The binder covers a patch of a bacterial antibiotic biosynthesis monooxygenase where helices meet strands, with hydrophobic side chains flanked by glutamates.

Target sequence: MSSDLAFYVQFQVKPERLEEWKDAVREVIDRMSAESTFVSCHMHQDIQDANRFTLYERWNEPSFETFMQNQLEAKSYRQAYHEKLPDMLAQPRTVSFLSHIQEWHQAR

Starting binder, an 83-residue minibinder: MKKEEIIELFEQGVELVKNSSELVYKLLKKEVEKTKYMIDNGYSNKKIIKEGEKLLKYLKFFQGDGTQEGIEFIRKALKEAEK

The predicted pose of the binder on its target:
């Protein structure tokens, strides 16, 4: 079966563009959530820096290459977001590409 | 511009992300090698431009160090290829 593909994404948002960025990122994640291979996305704000955010995304895609083909090349809704994103950020975002090892859940 | 010059610009753009992400760099290099094969086998400029547009989509997704500069090299190559 599939091994989940995972991304950890970090954003430092320009303070004057914060609400615009929040609207844009929520809209694109809403569109992502309709994809058949989407598993989850957890979005967090840094407690000590209100302009810093992280996403932890999981996708049921066999590889990063397949993700790029199916989600970037084939889908148009991401392109406008990716084009505008650098203008809203104080520095380039970072993306870590992850493979799952193990997870723990409370036994209850 | 000759197709060899187009591929040199693609290579220059891709090299700028070499130290930023090995995974992304490998995928970009794979596309550049595919483009070289197309040039060696007489494929049209239209198909070479399509490969360049794919490189742009990958770089615009990644957005790490070197990607904006790399994008400019790819854009230059595509502009020349359309002539």
């Amino acid at each position: 079966m599939s091994s989940d593909l995972a991304f950890y994404v970090q954003f430092q948002v320009k303070p004057e563009r914060l609400e615009e960025w929040k609207d844009a990122v929520r809209e694109v994640i809403d569109r992502m959530s309709a994809e058949s291979t989407f598993v989850s996305c957890h979005m967090h704000q840094d407690i000590q820096d209100a302009n810093r955010f992280t996403l932890y995304e999981r996708w049921n895609e066999p590889s990063f290459e397949t993700f790029m083909q199916n989600q970037l090349e084939a889908k148009s809704y991401r392109q406008a977001y990716h084009e505008k994103l650098p203008d809203m950020l104080a520095q380039p975002r970072t993306v870590s590409f992850l493979s799952h090892i193990q997870e723990w859940h409370q036994a209850r | 511009m000759k197709k060899e010059e187009i591929i040199e610009l693609f290579e220059q753009g891709v090299e700028l992300v070499k130290n930023s992400s090995e995974l992304v760099y490998k995928l970009l290099k794979k596309e550049v090698e595919k483009t070289k094969y197309m040039i060696d086998n007489g494929y049209s400029n239209k198909k070479i431009i399509k490969e360049g547009e794919k490189l742009l989509k990958y770089l615009k997704f990644f957005q790490g160090d070197g990607t904006q500069e790399g994008i400019e090299f790819i854009r230059k190559a595509l502009k020349e290829a359309e002539k």

The target's helices contribute F64, F67, M68, L72, H82 and the acidic E65, E73 and E83. Its strands add V95 and F97, beside a loop carrying P92 and R93. All structures and binding outcomes here are computational estimates, and none has been measured. Substitutions are always in the binder, and each variant is made from, and compared with, the best design so far.

## Variant 1

Q: Binder F61, in helix 3, nestles among target F67, M68, L72, H82 and F97, while the loop's D65 grazes target P92. What does F61W+D65E do?

A: It is predicted to stabilize the complex, and both substitutions are kept. W61 retains those contacts and reaches target F7, while binder E65 still only grazes P92. The larger ring probably fills the pocket better, though its effect is not isolated.

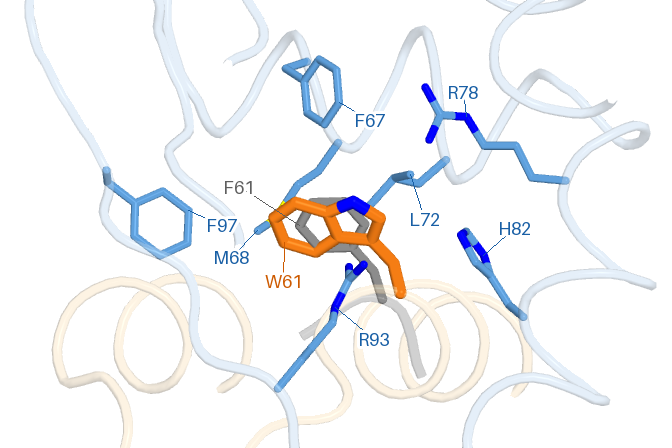
F61W among target F67, M68, L72, H82 and F97, with the old side chain gray, the new one orange and target residues blue. Only one of the repeated predictions is pictured each time, with dashes for its possible hydrogen bonds; the text follows the consensus of the predictions, so the two can differ.

## Variant 2

Q: In binder helix 2, L23 rests on target F64 and F97, and E31 lies near the like-charged target E65. How does L23M+E31R fare?

A: The pair is predicted to stabilize the complex and is carried forward. M23 touches F97, and R31 brushes target E73. Relieving charge repulsion may help, as may methionine's flexibility.

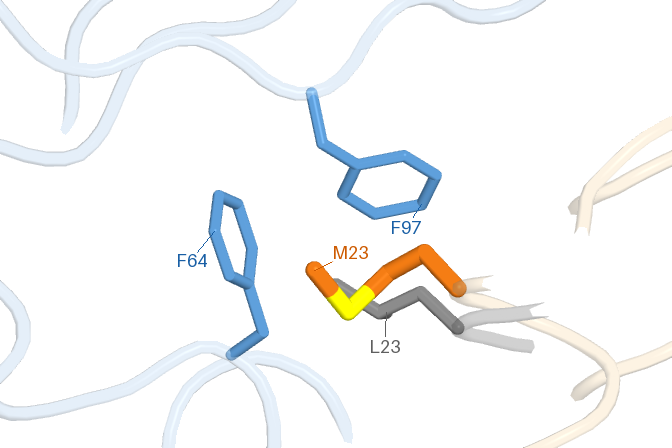
L23M beside target F64 and F97.

## Variant 3

Q: Binder K57, in helix 3, hydrogen-bonds to the backbone of target E73, and binder E65 touches target P92. What follows from K57E+E65A?

A: A large destabilization is predicted. E57 barely reaches target L72 and Q79, and A65 only skims P92. Losing the hydrogen bond while placing an acid near E73 is a plausible cause.

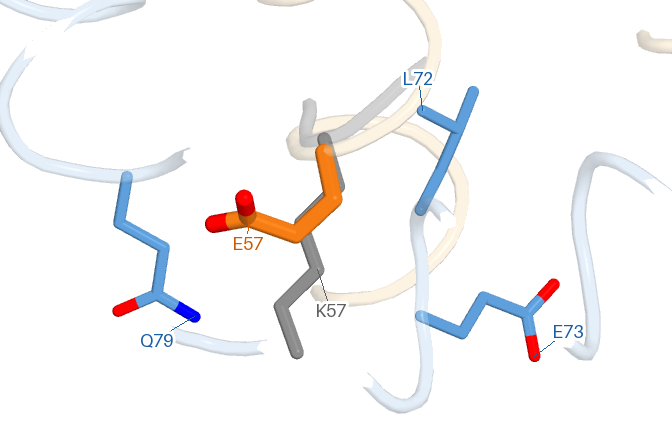
K57E near target L72, E73 and Q79.

## Variant 4

Q: Binder K54, in helix 3, leans on target E73, and Q68, in helix 4, on target P86. What about K54P+Q68R?

A: Predicted stability is about unchanged, so neither is kept. P54 still touches E73, while R68 finds no lasting partner. A new salt bridge from binder R31 to E73 may offset any cost.

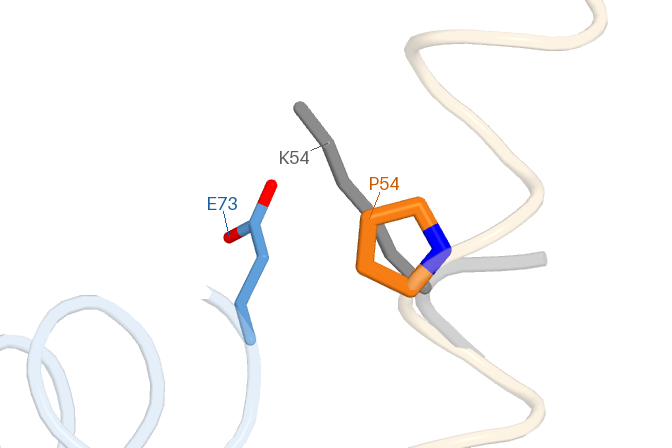
K54P beside target E73.

## Variant 5

Q: Binder V24, in helix 2, contacts target F97, and K57 bonds to the target's E73 backbone. What does V24I+K57N bring?

A: It is predicted to destabilize the complex greatly. I24 stays on F97, but N57 loses the bond. Since asparagine is neutral, lysine's reach or positive charge may be what is missed.

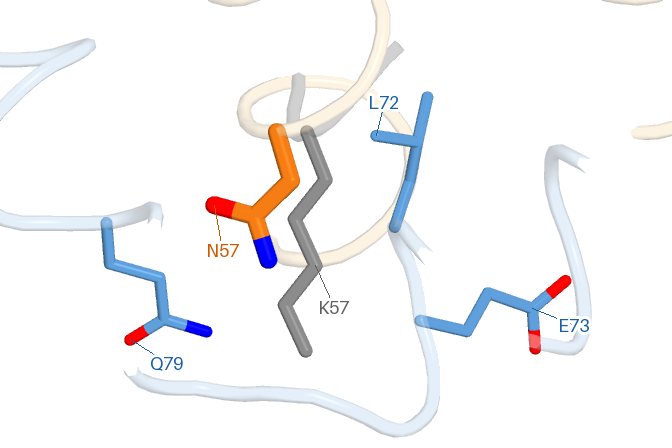
K57N near target L72, E73 and Q79.

## Variant 6

Q: Binder Y58, in helix 3, lies against target M68, L72 and E73, hydrogen-bonding to the last. The loop's G64 skims target P92 and R93. What happens with Y58E+G64Q?

A: The prediction is strong destabilization, with no reliable binding arrangement from which to read contacts. An acid facing E73 or a side chain crowding the loop could be responsible.

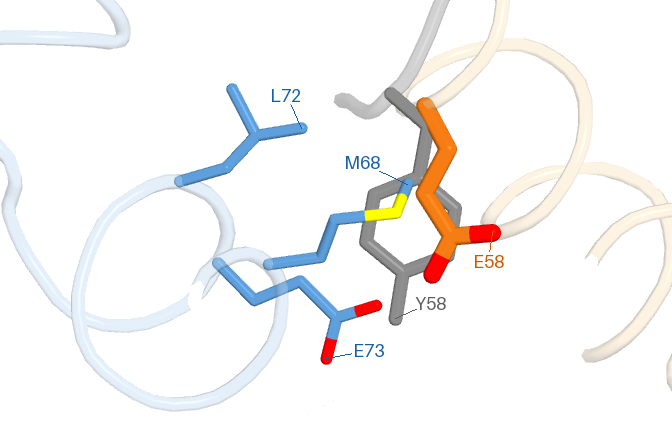
Y58E with target M68, L72 and E73.

## Variant 7

Q: Binder Y58 has those same partners, and the loop's Q63 touches target L85 and P86 and bonds to the backbones of target H82 and R93. How does Y58R+Q63P compare?

A: It is predicted to destabilize the complex. R58 keeps the packing and forms salt bridges with target E65 and E73, but P63 loses glutamine's hydrogen bonds, and binder F62 loses its own to R93. Proline cannot donate a backbone hydrogen bond, so damage to the loop may outweigh the new charge pairs.

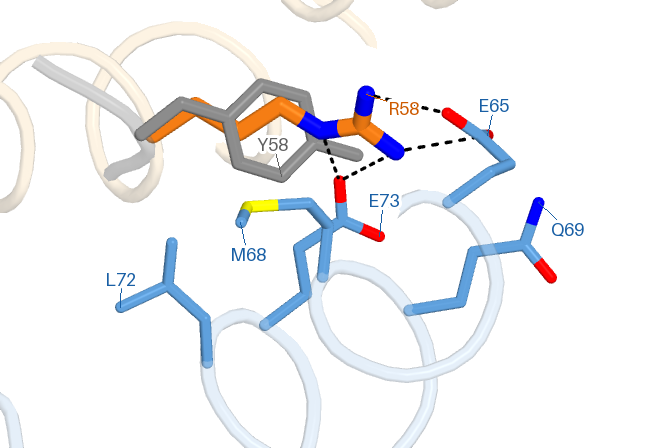
Y58R among target E65, M68, L72 and E73.

## Variant 8

Q: Binder V24 sits against target F97. Does V24L alone make a difference?

A: The complex is predicted to be about as stable as before, and the substitution is set aside. L24 also meets F97, suggesting that either aliphatic side chain serves.

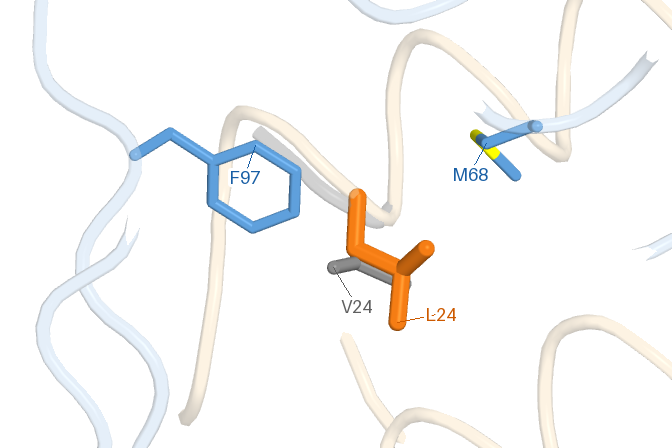
V24L near target M68 and F97.

## Variant 9

Q: Binder V24 touches target F97, and F62, in helix 3, touches target V95 and bonds through its backbone to R93. G70, in helix 4, has no steady target partner. What does V24L+F62Y+G70A do?

A: Together they are predicted to stabilize the complex, and all are kept. Contacts at these positions are unchanged and do not explain the gain. V24L alone was neutral, which points toward the other substitutions; alanine may steady the helix.

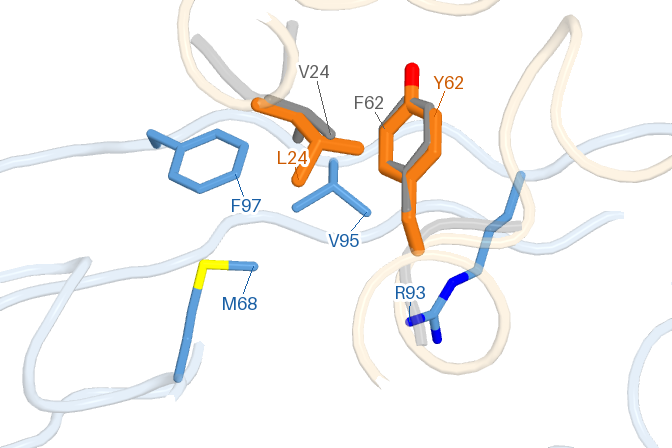
F62Y and V24L with target M68, R93, V95 and F97.

## Variant 10

Q: Binder G64 only brushes target P92 and R93. What is the effect of G64R?

A: This substitution alone is predicted to destabilize the complex severely, leaving no dependable pose. Given the similar result with G64Q present, the loop probably needs glycine's small size or backbone freedom.

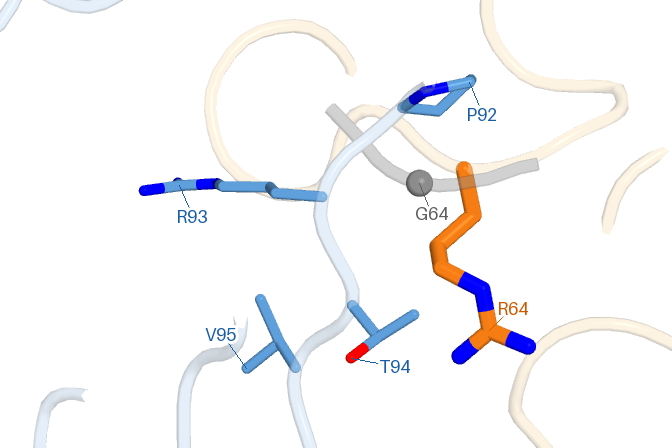
G64R beside target P92, R93, T94 and V95.

## Variant 11

Q: Binder I6, in helix 1, makes no lasting contact with the target. What comes of I6V?

A: It is predicted to stabilize the complex and joins the best design so far. V6 is also away from the target, but binder R31 gains a salt bridge to target E65, while Y58 leaves target L72. A subtle shift in helix packing is possible, though the link is unclear.

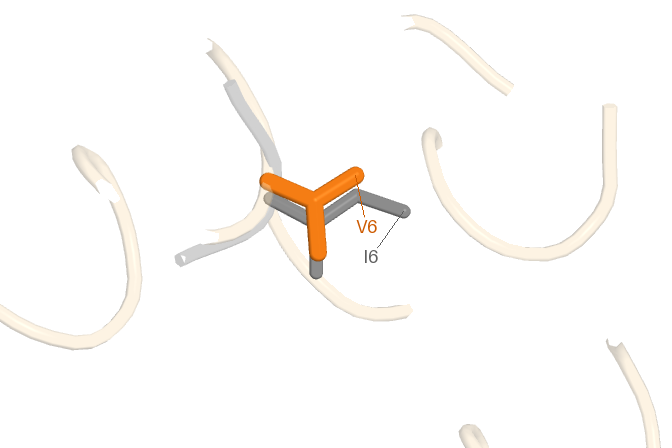
I6V, with no target residue close enough to draw.

## Variant 12

Q: Binder K60, in helix 3, forms a salt bridge with target E83, while Y62 engages target R93 and V95. How does K60E+Y62T fare?

A: Marked destabilization is predicted, and the binder cannot be placed with confidence. E60 would face another acid, and threonine offers less packing surface, so either could contribute.

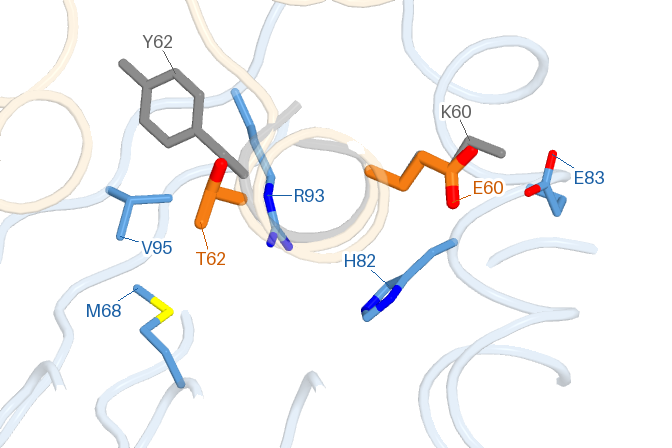
K60E+Y62T laid onto the earlier design's pose, with target H82, E83, R93 and V95.

## Variant 13

Q: Binder R31 pairs with target E65, and K57 bonds to the target's E73 backbone. What about R31A+K57Y?

A: These are predicted to destabilize the complex sharply. A31 loses contact, and Y57 rests on E73 without the bond. Removing positive charges from an acidic surface is a likely cost.

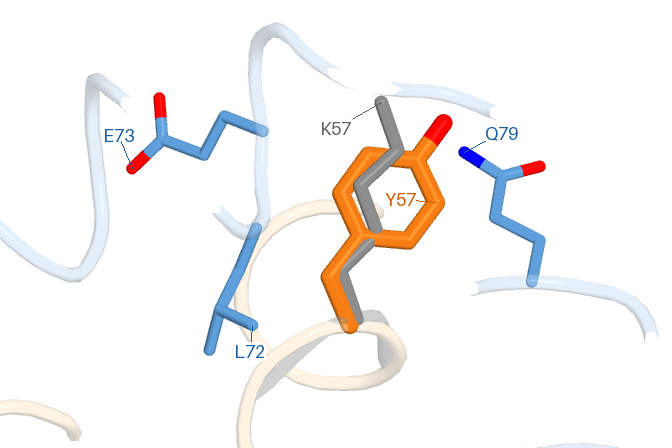
K57Y near target L72, E73 and Q79.

## Variant 14

Q: Binder L27, in helix 2, covers target F64, E65 and M68; W61 fills the hydrophobic pocket; and binder E65 skims target P92 and R93. What does L27V+W61I+E65M do?

A: The complex is predicted to be far less stable. V27 loses F64, and I61 retains only target L72 and H82. Binder M65 reaches target V95 and F97, but apparently cannot compensate for the underfilled pocket.

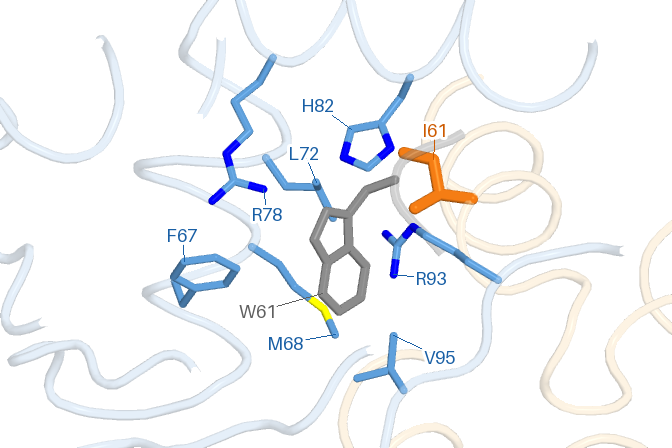
W61I among target F67, M68, L72, H82 and V95.

## Variant 15

Q: Binder M23 contacts target F64 and F97, Y58 hydrogen-bonds to target E73, and binder E65 skims the target's loop. What follows from M23L+Y58F+E65N?

A: A large loss of stability is predicted. L23 keeps its partners, and N65 barely meets target P92. F58 lies on target M68 and L72 but lacks the hydroxyl that bonded to E73, which may account for part of the loss.

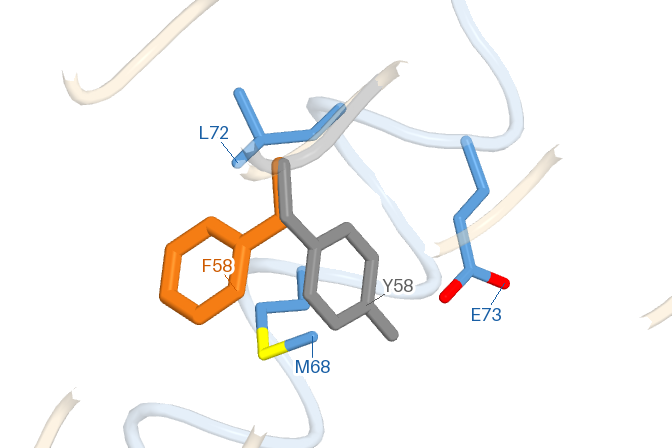
Y58F beside target M68, L72 and E73.

## Variant 16

Q: Binder S21, in a loop, grazes target F97, and K60 pairs with target E83. How does S21W+K60Q compare?

A: It is predicted to destabilize the complex substantially. W21 reaches target F64 and F97, but binder M23 loses F97 and Q60 loses the salt bridge. Both crowding and the missing charge may matter.

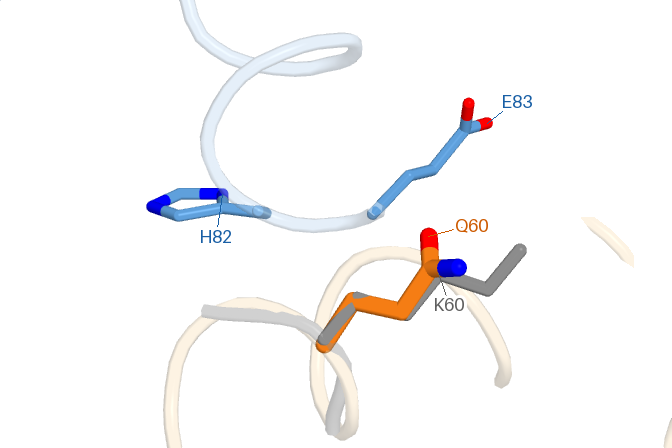
K60Q near target H82 and E83.

## Variant 17

Q: Binder M23 lies on target F64 and F97. What does M23L do by itself?

A: Destabilization is predicted. L23 touches the same residues, but binder L27 slips off F64. Unbranched methionine may let helix 2 settle more comfortably, consistent with variant 2.

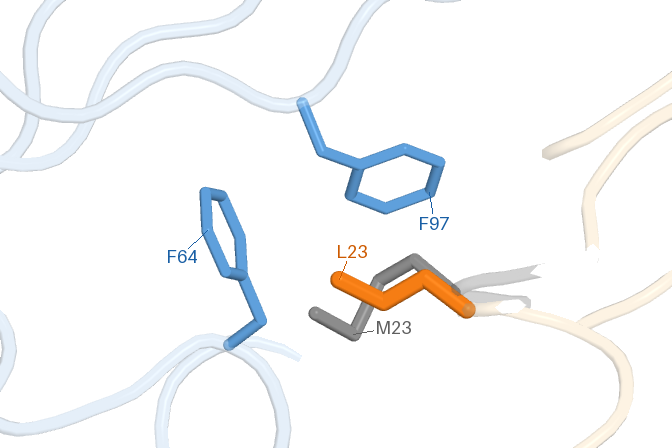
M23L beside target F64 and F97.

## Variant 18

Q: Binder K30, in helix 2, forms a salt bridge with target E65. What happens with K30L?

A: Predicted stability hardly moves, and K30 stays. L30 rests against target E65 instead. That salt bridge seems dispensable, perhaps because binder R31 pairs with the same glutamate.

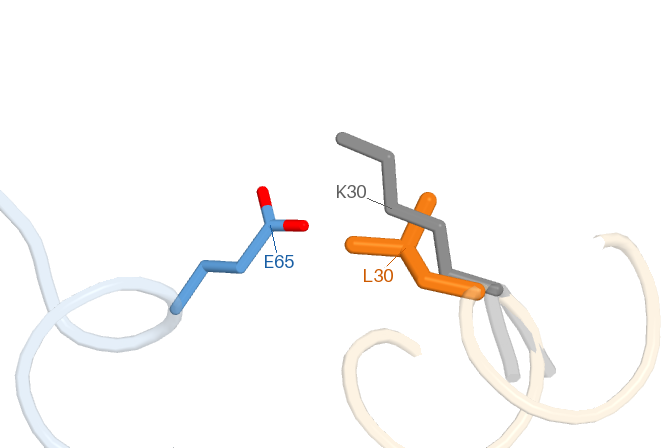
K30L beside target E65.

## Variant 19

Q: Binder M23 touches target F64 and F97, while K30 and K54 pair with target E65 and E73, respectively. What does M23W+K30M+K54L bring?

A: It is predicted to destabilize the complex heavily. W23 adds target M68, but binder L27 loses F64, and the salt bridges from positions 30, 31 and 54 disappear. A bulky ring displacing helix 2, the reduced charge, or both may be responsible.

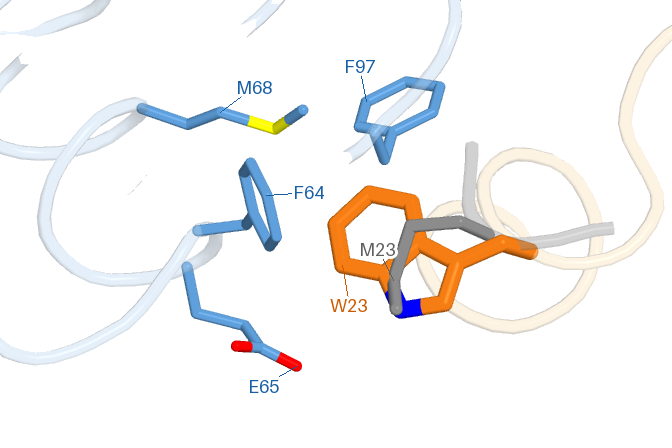
M23W among target F64, E65, M68 and F97.

## What the target wants

The best design overall is variant 11, carrying I6V+L23M+V24L+E31R+F61W+F62Y+D65E+G70A. It is predicted to form a far more stable complex than the starting binder.

Final binder: MKKEEVIELFEQGVELVKNSSEMLYKLLKKRVEKTKYMIDNGYSNKKIIKEGEKLLKYLKWYQGEGTQEAIEFIRKALKEAEK

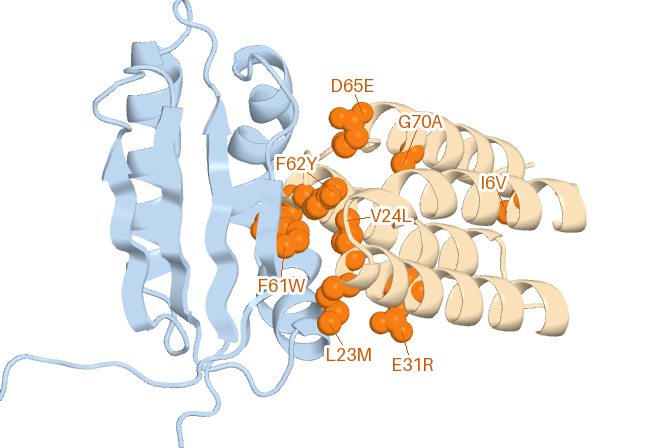
The final complex, with the target pale blue, the binder pale orange and side chains that differ from the start as orange spheres.

The predictions favor a large aromatic at binder position 61, with tryptophan filling the pocket lined by target F7, F67, M68, L72, H82, V95 and F97. Beside it, they favor methionine at binder position 23 and aliphatic residues at 24 and 27, covering target F64 and F97.

Around this core, the favored binder offers positive charges and hydrogen-bond donors: R31 toward target E65, K57 and Y58 toward target E73, and K60 toward target E83. Binder Y62 and Q63 bond to target R93, with glycine next to them at 64. Much of this evidence comes from combined substitutions, so individual contributions remain uncertain.

The predictions argue against acids facing the target's glutamates, a smaller residue at binder position 61, tryptophan at 21 or 23, proline at 63, and a long side chain in place of G64.